# Substitutions in a minibinder against a stress-response A/B barrel domain-containing protein

Target sequence: MPTSTGPHLVHCVYFRLKDRTEANVTALVDACKQYLNVQAGILYFAAGRLAKDLNRAVNVQDWDVALTIVFVDSAHHDAYQDDPTHQRFIDENRETWDSVRVFDSLVDPA

Starting binder sequence: QNFSGKFSEELLEFFGRMFNLLWELGNFNLRKRILEAAKSRGYSQEEAEYLYMEAYKHSDIKI

Modelled complex:
Amino acid sequence: MPTSTGPHLVHCVYFRLKDRTEANVTALVDACKQYLNVQAGILYFAAGRLAKDLNRAVNVQDWDVALTIVFVDSAHHDAYQDDPTHQRFIDENRETWDSVRVFDSLVDPA
Amino acid sequence: QNFSGKFSEELLEFFGRMFNLLWELGNFNLRKRILEAAKSRGYSQEEAEYLYMEAYKHSDIKI
Repeated sequence: MPTSTGPHLVHCVYFRLKDRTEANVTALVDACKQYLNVQAGILYFAAGRLAKDLNRAVNVQDWDVALTIVFVDSAHHDAYQDDPTHQRFIDENRETWDSVRVFDSLVDPA
Repeated sequence: QNFSGKFSEELLEFFGRMFNLLWELGNFNLRKRILEAAKSRGYSQEEAEYLYMEAYKHSDIKI
């Protein structure tokens, strides 16, 4: 029997860096892990890089770092957005970003 | 609760728009610039820090 109910909020963020070196990609991935996986109600957290070999026409490759977080509900996402550690992540890293795109979805667990 | 309810919604929305603007400009040290704007209006350091946090909350930027 399923033990969790939805909907959960999946928060996907794609960062493109101004200076797109491997070192800078690694630094931002590390910052995501250091600063952002701190809230109650995170069911899944991952940060990583573009899978460059997956390059078909429908693959979007104009970004460098992906952040994927599944929150148990919208209230926990709101608490994450308001957390001072999240603000510190922005303060320390915003200047390195050329663009940021956010995809939020409500999902039902399978 | 130190400053909850102290500031008008109009003021909080003003700081939210400032956050949006500085974000779109790609400005260096977004926090510092917003704190300086609050202090130039006569707010204490503690009030400025609260207004900075409220600026993000009232912004269109949720990452």

All structures and binding effects described here are computational predictions, and none was measured experimentally.

## Round 1

Changing binder Phe28 to Tyr and Tyr56 to Phe is predicted to be deleterious, so the starting design remains the reference, the best design so far. Loop residue Phe28 lies against target Glu95, while Tyr56 in helix 3 hydrogen-bonds to target Gln81. Phenylalanine lacks the hydroxyl for that bond, a possible cause, but the variant cannot be placed reliably and neither substitution is isolated.

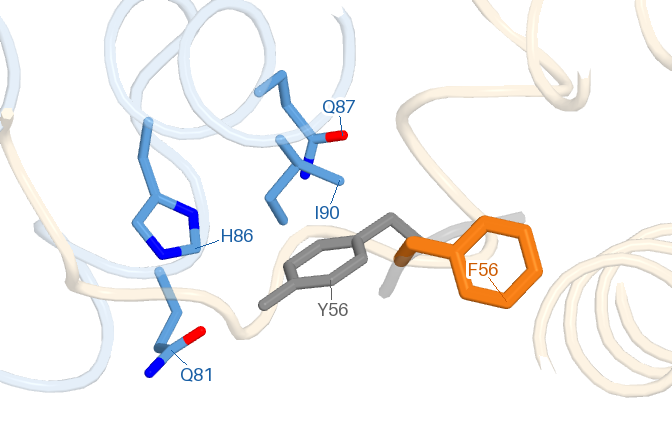
Binder Tyr56 (gray) to Phe (orange), overlaid on the reference pose, with target Gln81, His86, Gln87 and Ile90 (blue). Here and below, any dashes link polar atoms that lie close in one sampled model; only those that persist from model to model count as bonds in the text.

## Round 2

Binder Ile63 to Gln is computed to be unfavorable. The terminal isoleucine nestles among target Ile90, Trp97, Val100 and Val102, and its backbone hydrogen-bonds to target His11 and Gln81. A polar amide probably suits this hydrophobic patch less well than a compact, branched hydrocarbon.

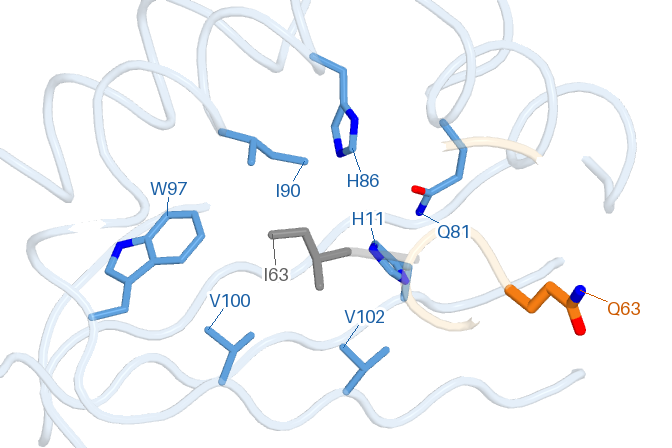
Binder Ile63 to Gln, overlaid on the reference pose, near target Ile90, Trp97, Val100 and Val102.

## Round 3

Together, binder Leu30 to Val and Lys62 to Asn are expected to reduce affinity. Leu30 in helix 2 grazes target Arg94, and Lys62 in the tail rests against target Gln81. Both replacements are shorter and may fail to reach, although their positions are uncertain.

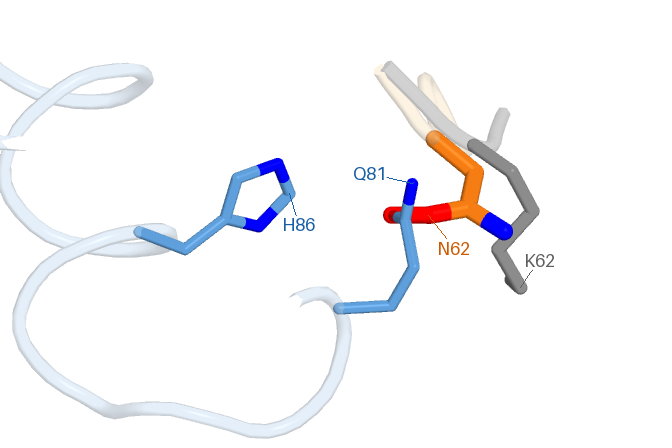
Binder Lys62 to Asn, with target Gln81 and His86.

## Round 4

Binder Phe19 to Tyr with Arg31 to Lys is predicted to be beneficial, and the variant becomes the reference. In helix 2, Arg31 only leaned against target Asp91, whereas Lys31 forms a salt bridge with it. In helix 1, Tyr19 brushes target Gln87 and Ile90, where Phe19 had no stable contact. Binder Met53 loses its contact with target Pro84. The charge pair plausibly explains the gain, but either substitution could contribute.

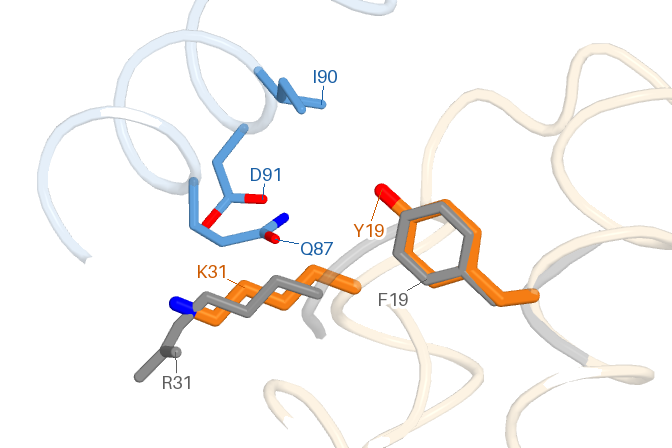
Binder Arg31 to Lys and Phe19 to Tyr, with target Gln87, Ile90 and Asp91.

## Round 5

Changing binder Leu22 to Gln and Leu30 to Tyr is predicted to be neutral, and neither is retained. Position 22 in helix 1 loses its light touch on target Arg94. Tyr30 packs more fully against that arginine and hydrogen-bonds to target Asp91. Binder Tyr19 also gains a hydrogen bond to target Gln87, and Met53 again meets target Pro84. The contacts do not explain why these additions bring no net benefit.

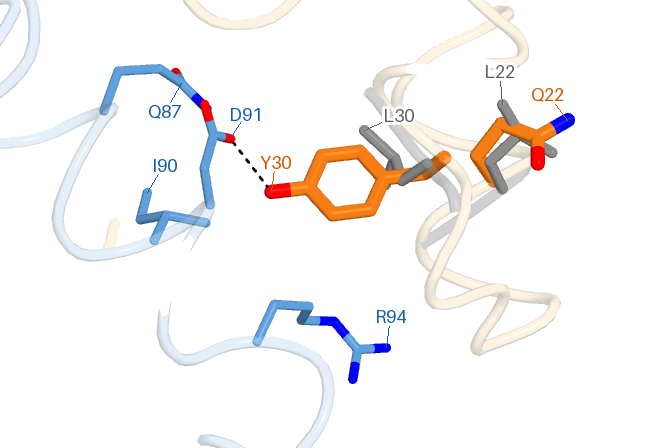
Binder Leu30 to Tyr and Leu22 to Gln, with target Gln87, Ile90, Asp91 and Arg94.

## Round 6

The binder pair Trp23 to Arg and Ile63 to Ala is computed to be strongly unfavorable. Trp23 in helix 1 lies against target Arg94, Trp97 and Val100. Arginine would bring like charges together, and alanine would leave much of the patch beneath Ile63 uncovered.

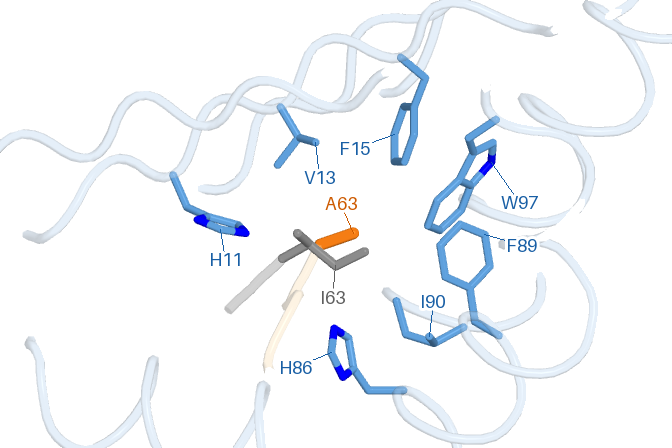
Binder Ile63 to Ala, near target His11, Val13, Ile90 and Trp97.

## Round 7

Binder Trp23 to Gly with Tyr52 to Ala is expected to reduce affinity greatly. Tyr52 in helix 3 contacts target Gln87 and Asp91 through both packing and hydrogen bonds. Alanine lacks the ring and hydroxyl, and glycine removes the indole beside target Trp97. Either loss could matter, and glycine may also loosen helix 1.

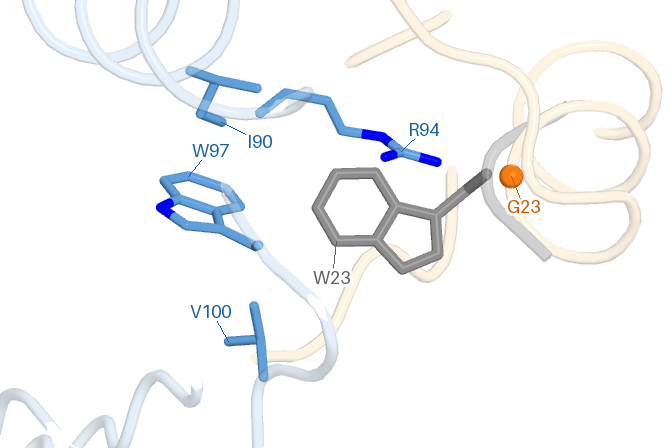
Binder Trp23 to Gly, overlaid on the reference pose, with target Ile90, Arg94, Trp97 and Val100.

## Round 8

Combining binder Trp23 to Gln and Ile63 to Tyr is predicted to be strongly deleterious. Both original residues touch target Trp97 and Val100. Glutamine offers less nonpolar surface than tryptophan, while a long, flat tyrosine may fit poorly in isoleucine's place.

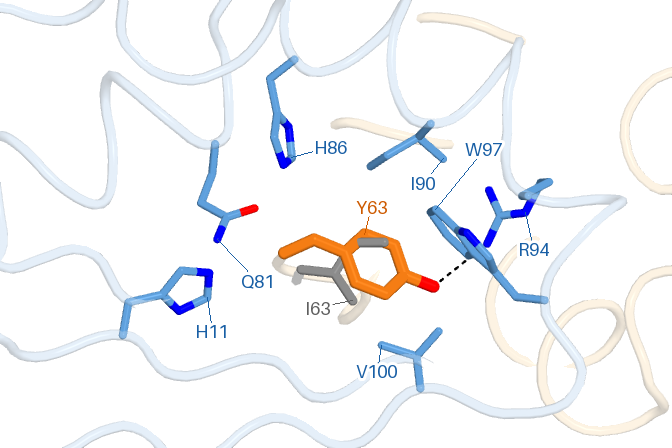
Binder Ile63 to Tyr, near target His11, Ile90, Trp97 and Val100.

## Round 9

Binder Trp23 to Glu and Lys62 to Asn are together computed to be highly unfavorable. Glutamate could in principle pair with target Arg94, but it sacrifices the broad ring that also meets target Trp97. Asn62 may weaken the contact with target Gln81, though its share is unknown, as in round 3.

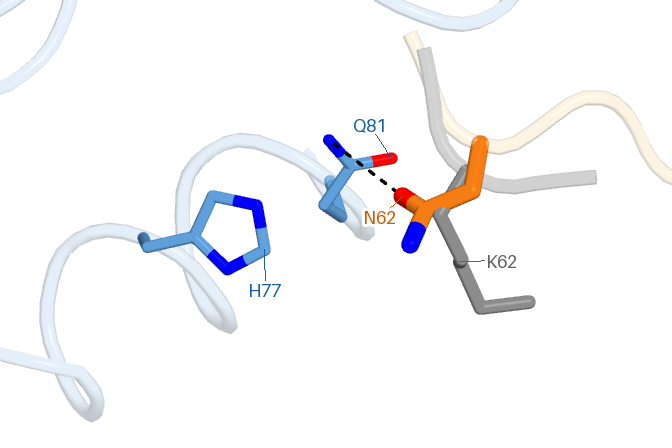
Binder Lys62 to Asn, with target His77 and Gln81.

## Round 10

Changing binder Gly26 to Gln and Ile63 to His is expected to reduce affinity sharply. Gly26 only skims target Arg94, but its flexibility may help its loop turn. Histidine would offer a polar ring to the hydrophobic patch that holds Ile63. No dependable bound structure distinguishes these explanations.

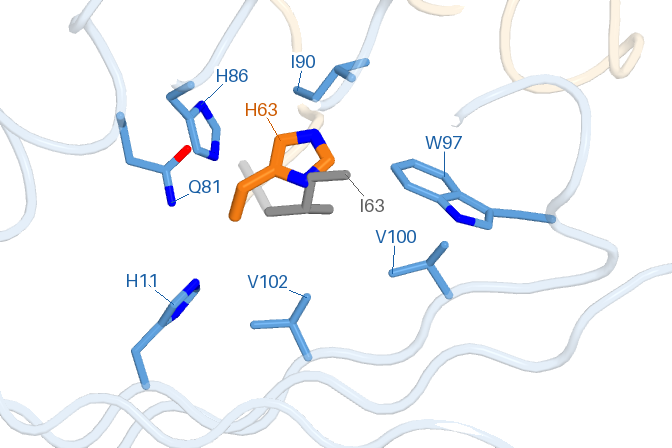
Binder Ile63 to His, overlaid on the reference pose, near target Ile90, Trp97, Val100 and Val102.

## Round 11

Binder Tyr19 to Val with Met53 to Asn is predicted to be highly deleterious. The contacts explain little: Tyr19 lightly touches target Gln87 and Ile90, and Met53 in helix 3 has no persistent target partner in the reference. Valine and asparagine are relatively poor helix formers, so the binder's own fold may suffer.

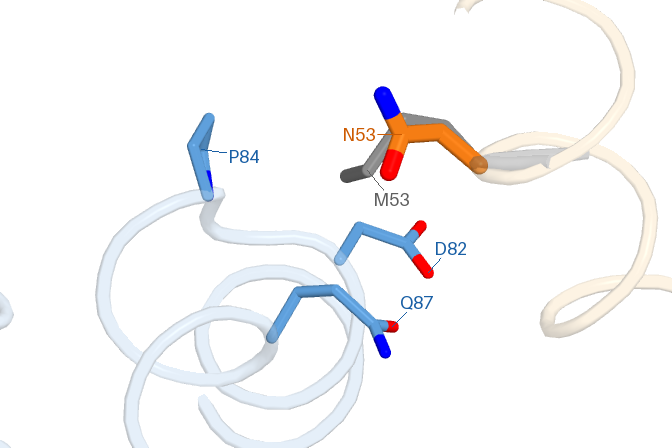
Binder Met53 to Asn, overlaid on the reference pose, with target Asp82, Pro84 and Gln87.

## Round 12

Together, binder Tyr56 to Phe and Ile63 to Lys are computed to be strongly unfavorable. Phenylalanine might still lie against target His86, Gln87 and Ile90, but cannot keep the hydroxyl's bond to target Gln81. Lysine would carry a charge into the hydrophobic patch, probably at a substantial desolvation cost.

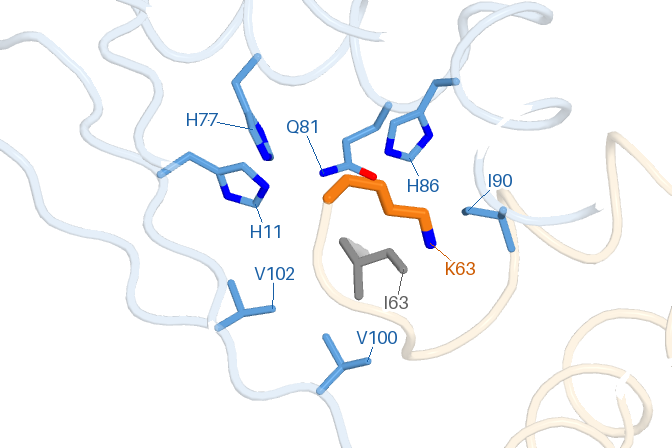
Binder Ile63 to Lys, overlaid on the reference pose, near target Gln81, Ile90, Val100 and Val102.

## Round 13

Binder Trp23 to Tyr with Phe28 to Pro is expected to reduce affinity greatly. Although aromatic, tyrosine may be too small to span target Arg94, Trp97 and Val100. Proline removes the phenyl ring beside target Glu95 and constrains the loop. This round alone cannot separate the effects.

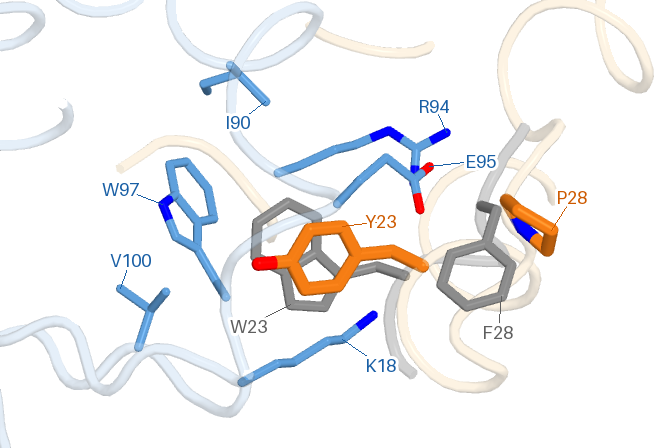
Binder Trp23 to Tyr and Phe28 to Pro, near target Arg94, Glu95, Trp97 and Val100.

## Round 14

Changing binder Asn27 to Glu and Ile63 to Thr is predicted to be strongly deleterious. Loop residue Asn27 makes glancing contact with target Arg94 and Glu95, and the latter could repel a glutamate. Threonine keeps isoleucine's branching but is smaller and more polar, so it probably covers the hydrophobic patch poorly.

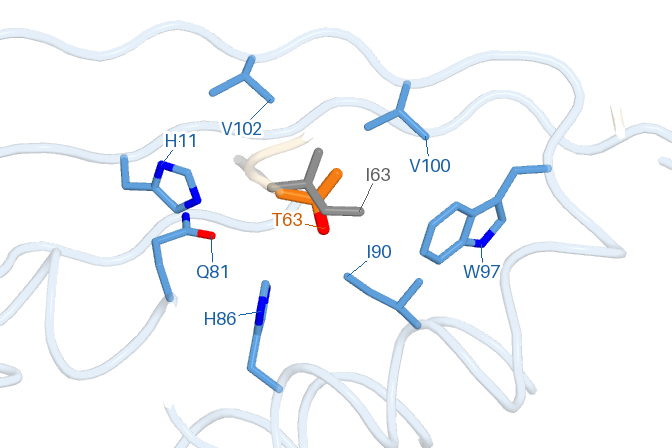
Binder Ile63 to Thr, near target Ile90, Trp97, Val100 and Val102.

## Round 15

Binder Asn27 to Ala is computed to be favorable, and it joins the round 4 substitutions in the reference. Loose contacts with target Arg94 and Glu95 give way to a backbone hydrogen bond to Arg94. Binder Leu22 gains a backbone bond to the same arginine, and Tyr19 hydrogen-bonds to target Gln87. The benefit belongs to this single substitution, perhaps because a small side chain lets the loop settle against the target.

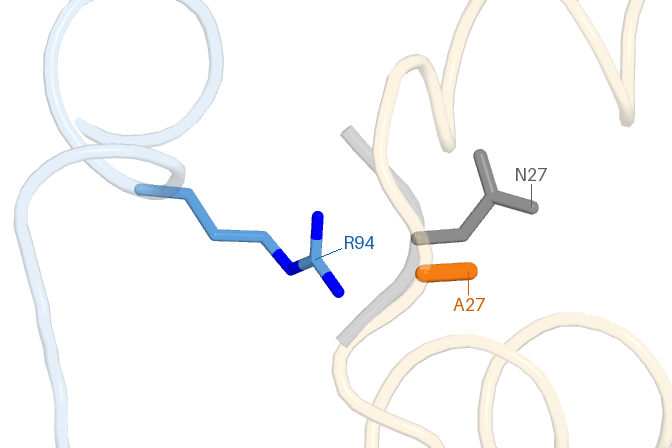
Binder Asn27 to Ala, with target Arg94.

## Round 16

Binder Tyr19 to Asp with Ala27 to Leu is expected to reduce affinity sharply. Aspartate is probably too short to preserve the hydrogen bond to target Gln87. The bulkier leucine may displace the loop backbone from target Arg94, though the variant's bound arrangement is uncertain.

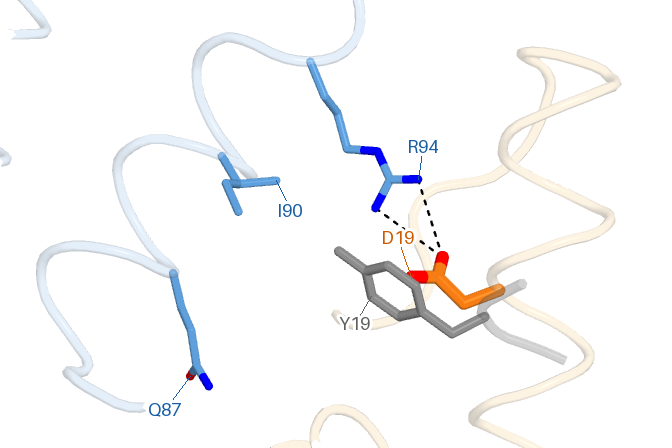
Binder Tyr19 to Asp, with target Gln87, Ile90 and Arg94.

## Round 17

Combining binder Phe28 to Pro and Ala37 to Lys is predicted to be beneficial, and both enter the reference. Phe28 lay against target Glu95, whereas Pro28 only grazes it and Arg94. Position 37 in helix 2 has no stable target contact before or after, so these contacts do not explain the gain. Proline may preorganize the loop, or lysine may favor the binder's fold. Proline's acceptance here suggests that Trp23 to Tyr was the main liability in round 13, although the backgrounds differ.

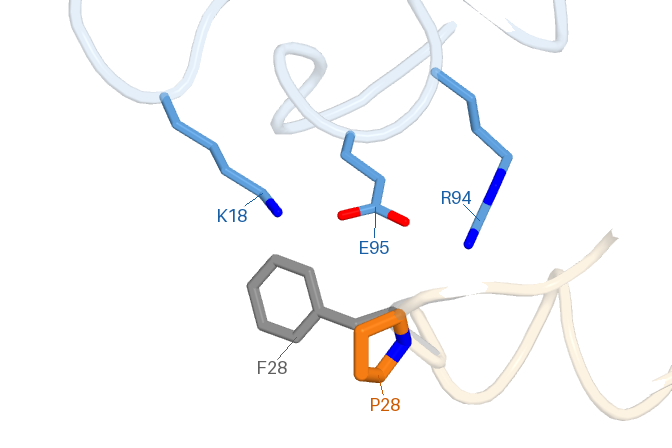
Binder Phe28 to Pro, with target Lys18, Arg94 and Glu95.

## The resulting design

The round 17 variant is the best overall and is predicted to be far more favorable than the start, with a confidently modelled interface. It carries Phe19 to Tyr, Asn27 to Ala, Phe28 to Pro, Arg31 to Lys and Ala37 to Lys.

Final binder sequence: QNFSGKFSEELLEFFGRMYNLLWELGAPNLKKRILEKAKSRGYSQEEAEYLYMEAYKHSDIKI

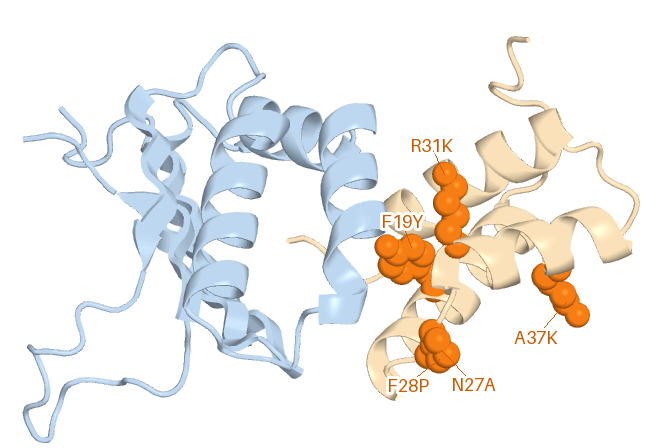
The final complex, with the target pale blue, the binder pale orange and side chains that differ from the start as orange spheres.

## What the target wants from a binder

The predictions favor well-fitted hydrophobic cover for target Ile90, Trp97, Val100 and Val102, supplied by a large indole at binder position 23 and a branched aliphatic side chain at 63. Every variant replacing either fares worse, although only Ile63 is tested alone.

Along the target helix, the models favor hydrogen-bonding tyrosines on the binder: Tyr19 for target Gln87, Tyr52 for target Gln87 and Asp91, and Tyr56 for target Gln81. Binder Lys31 pairs with target Asp91, while binder Leu30, Met53, Lys57 and Lys62 add packing. The preferred binder loop has a small alanine at 27, accepts proline at 28, and bonds to target Arg94 and Glu95 through the backbone of Ala27 and Asn29.

The predictions argue against smaller residues at binder position 23 and polar, charged, tiny or aromatic ones at 63. Paired substitutions also caution against removing the interface tyrosines, shortening Lys62 or crowding positions 26 and 27.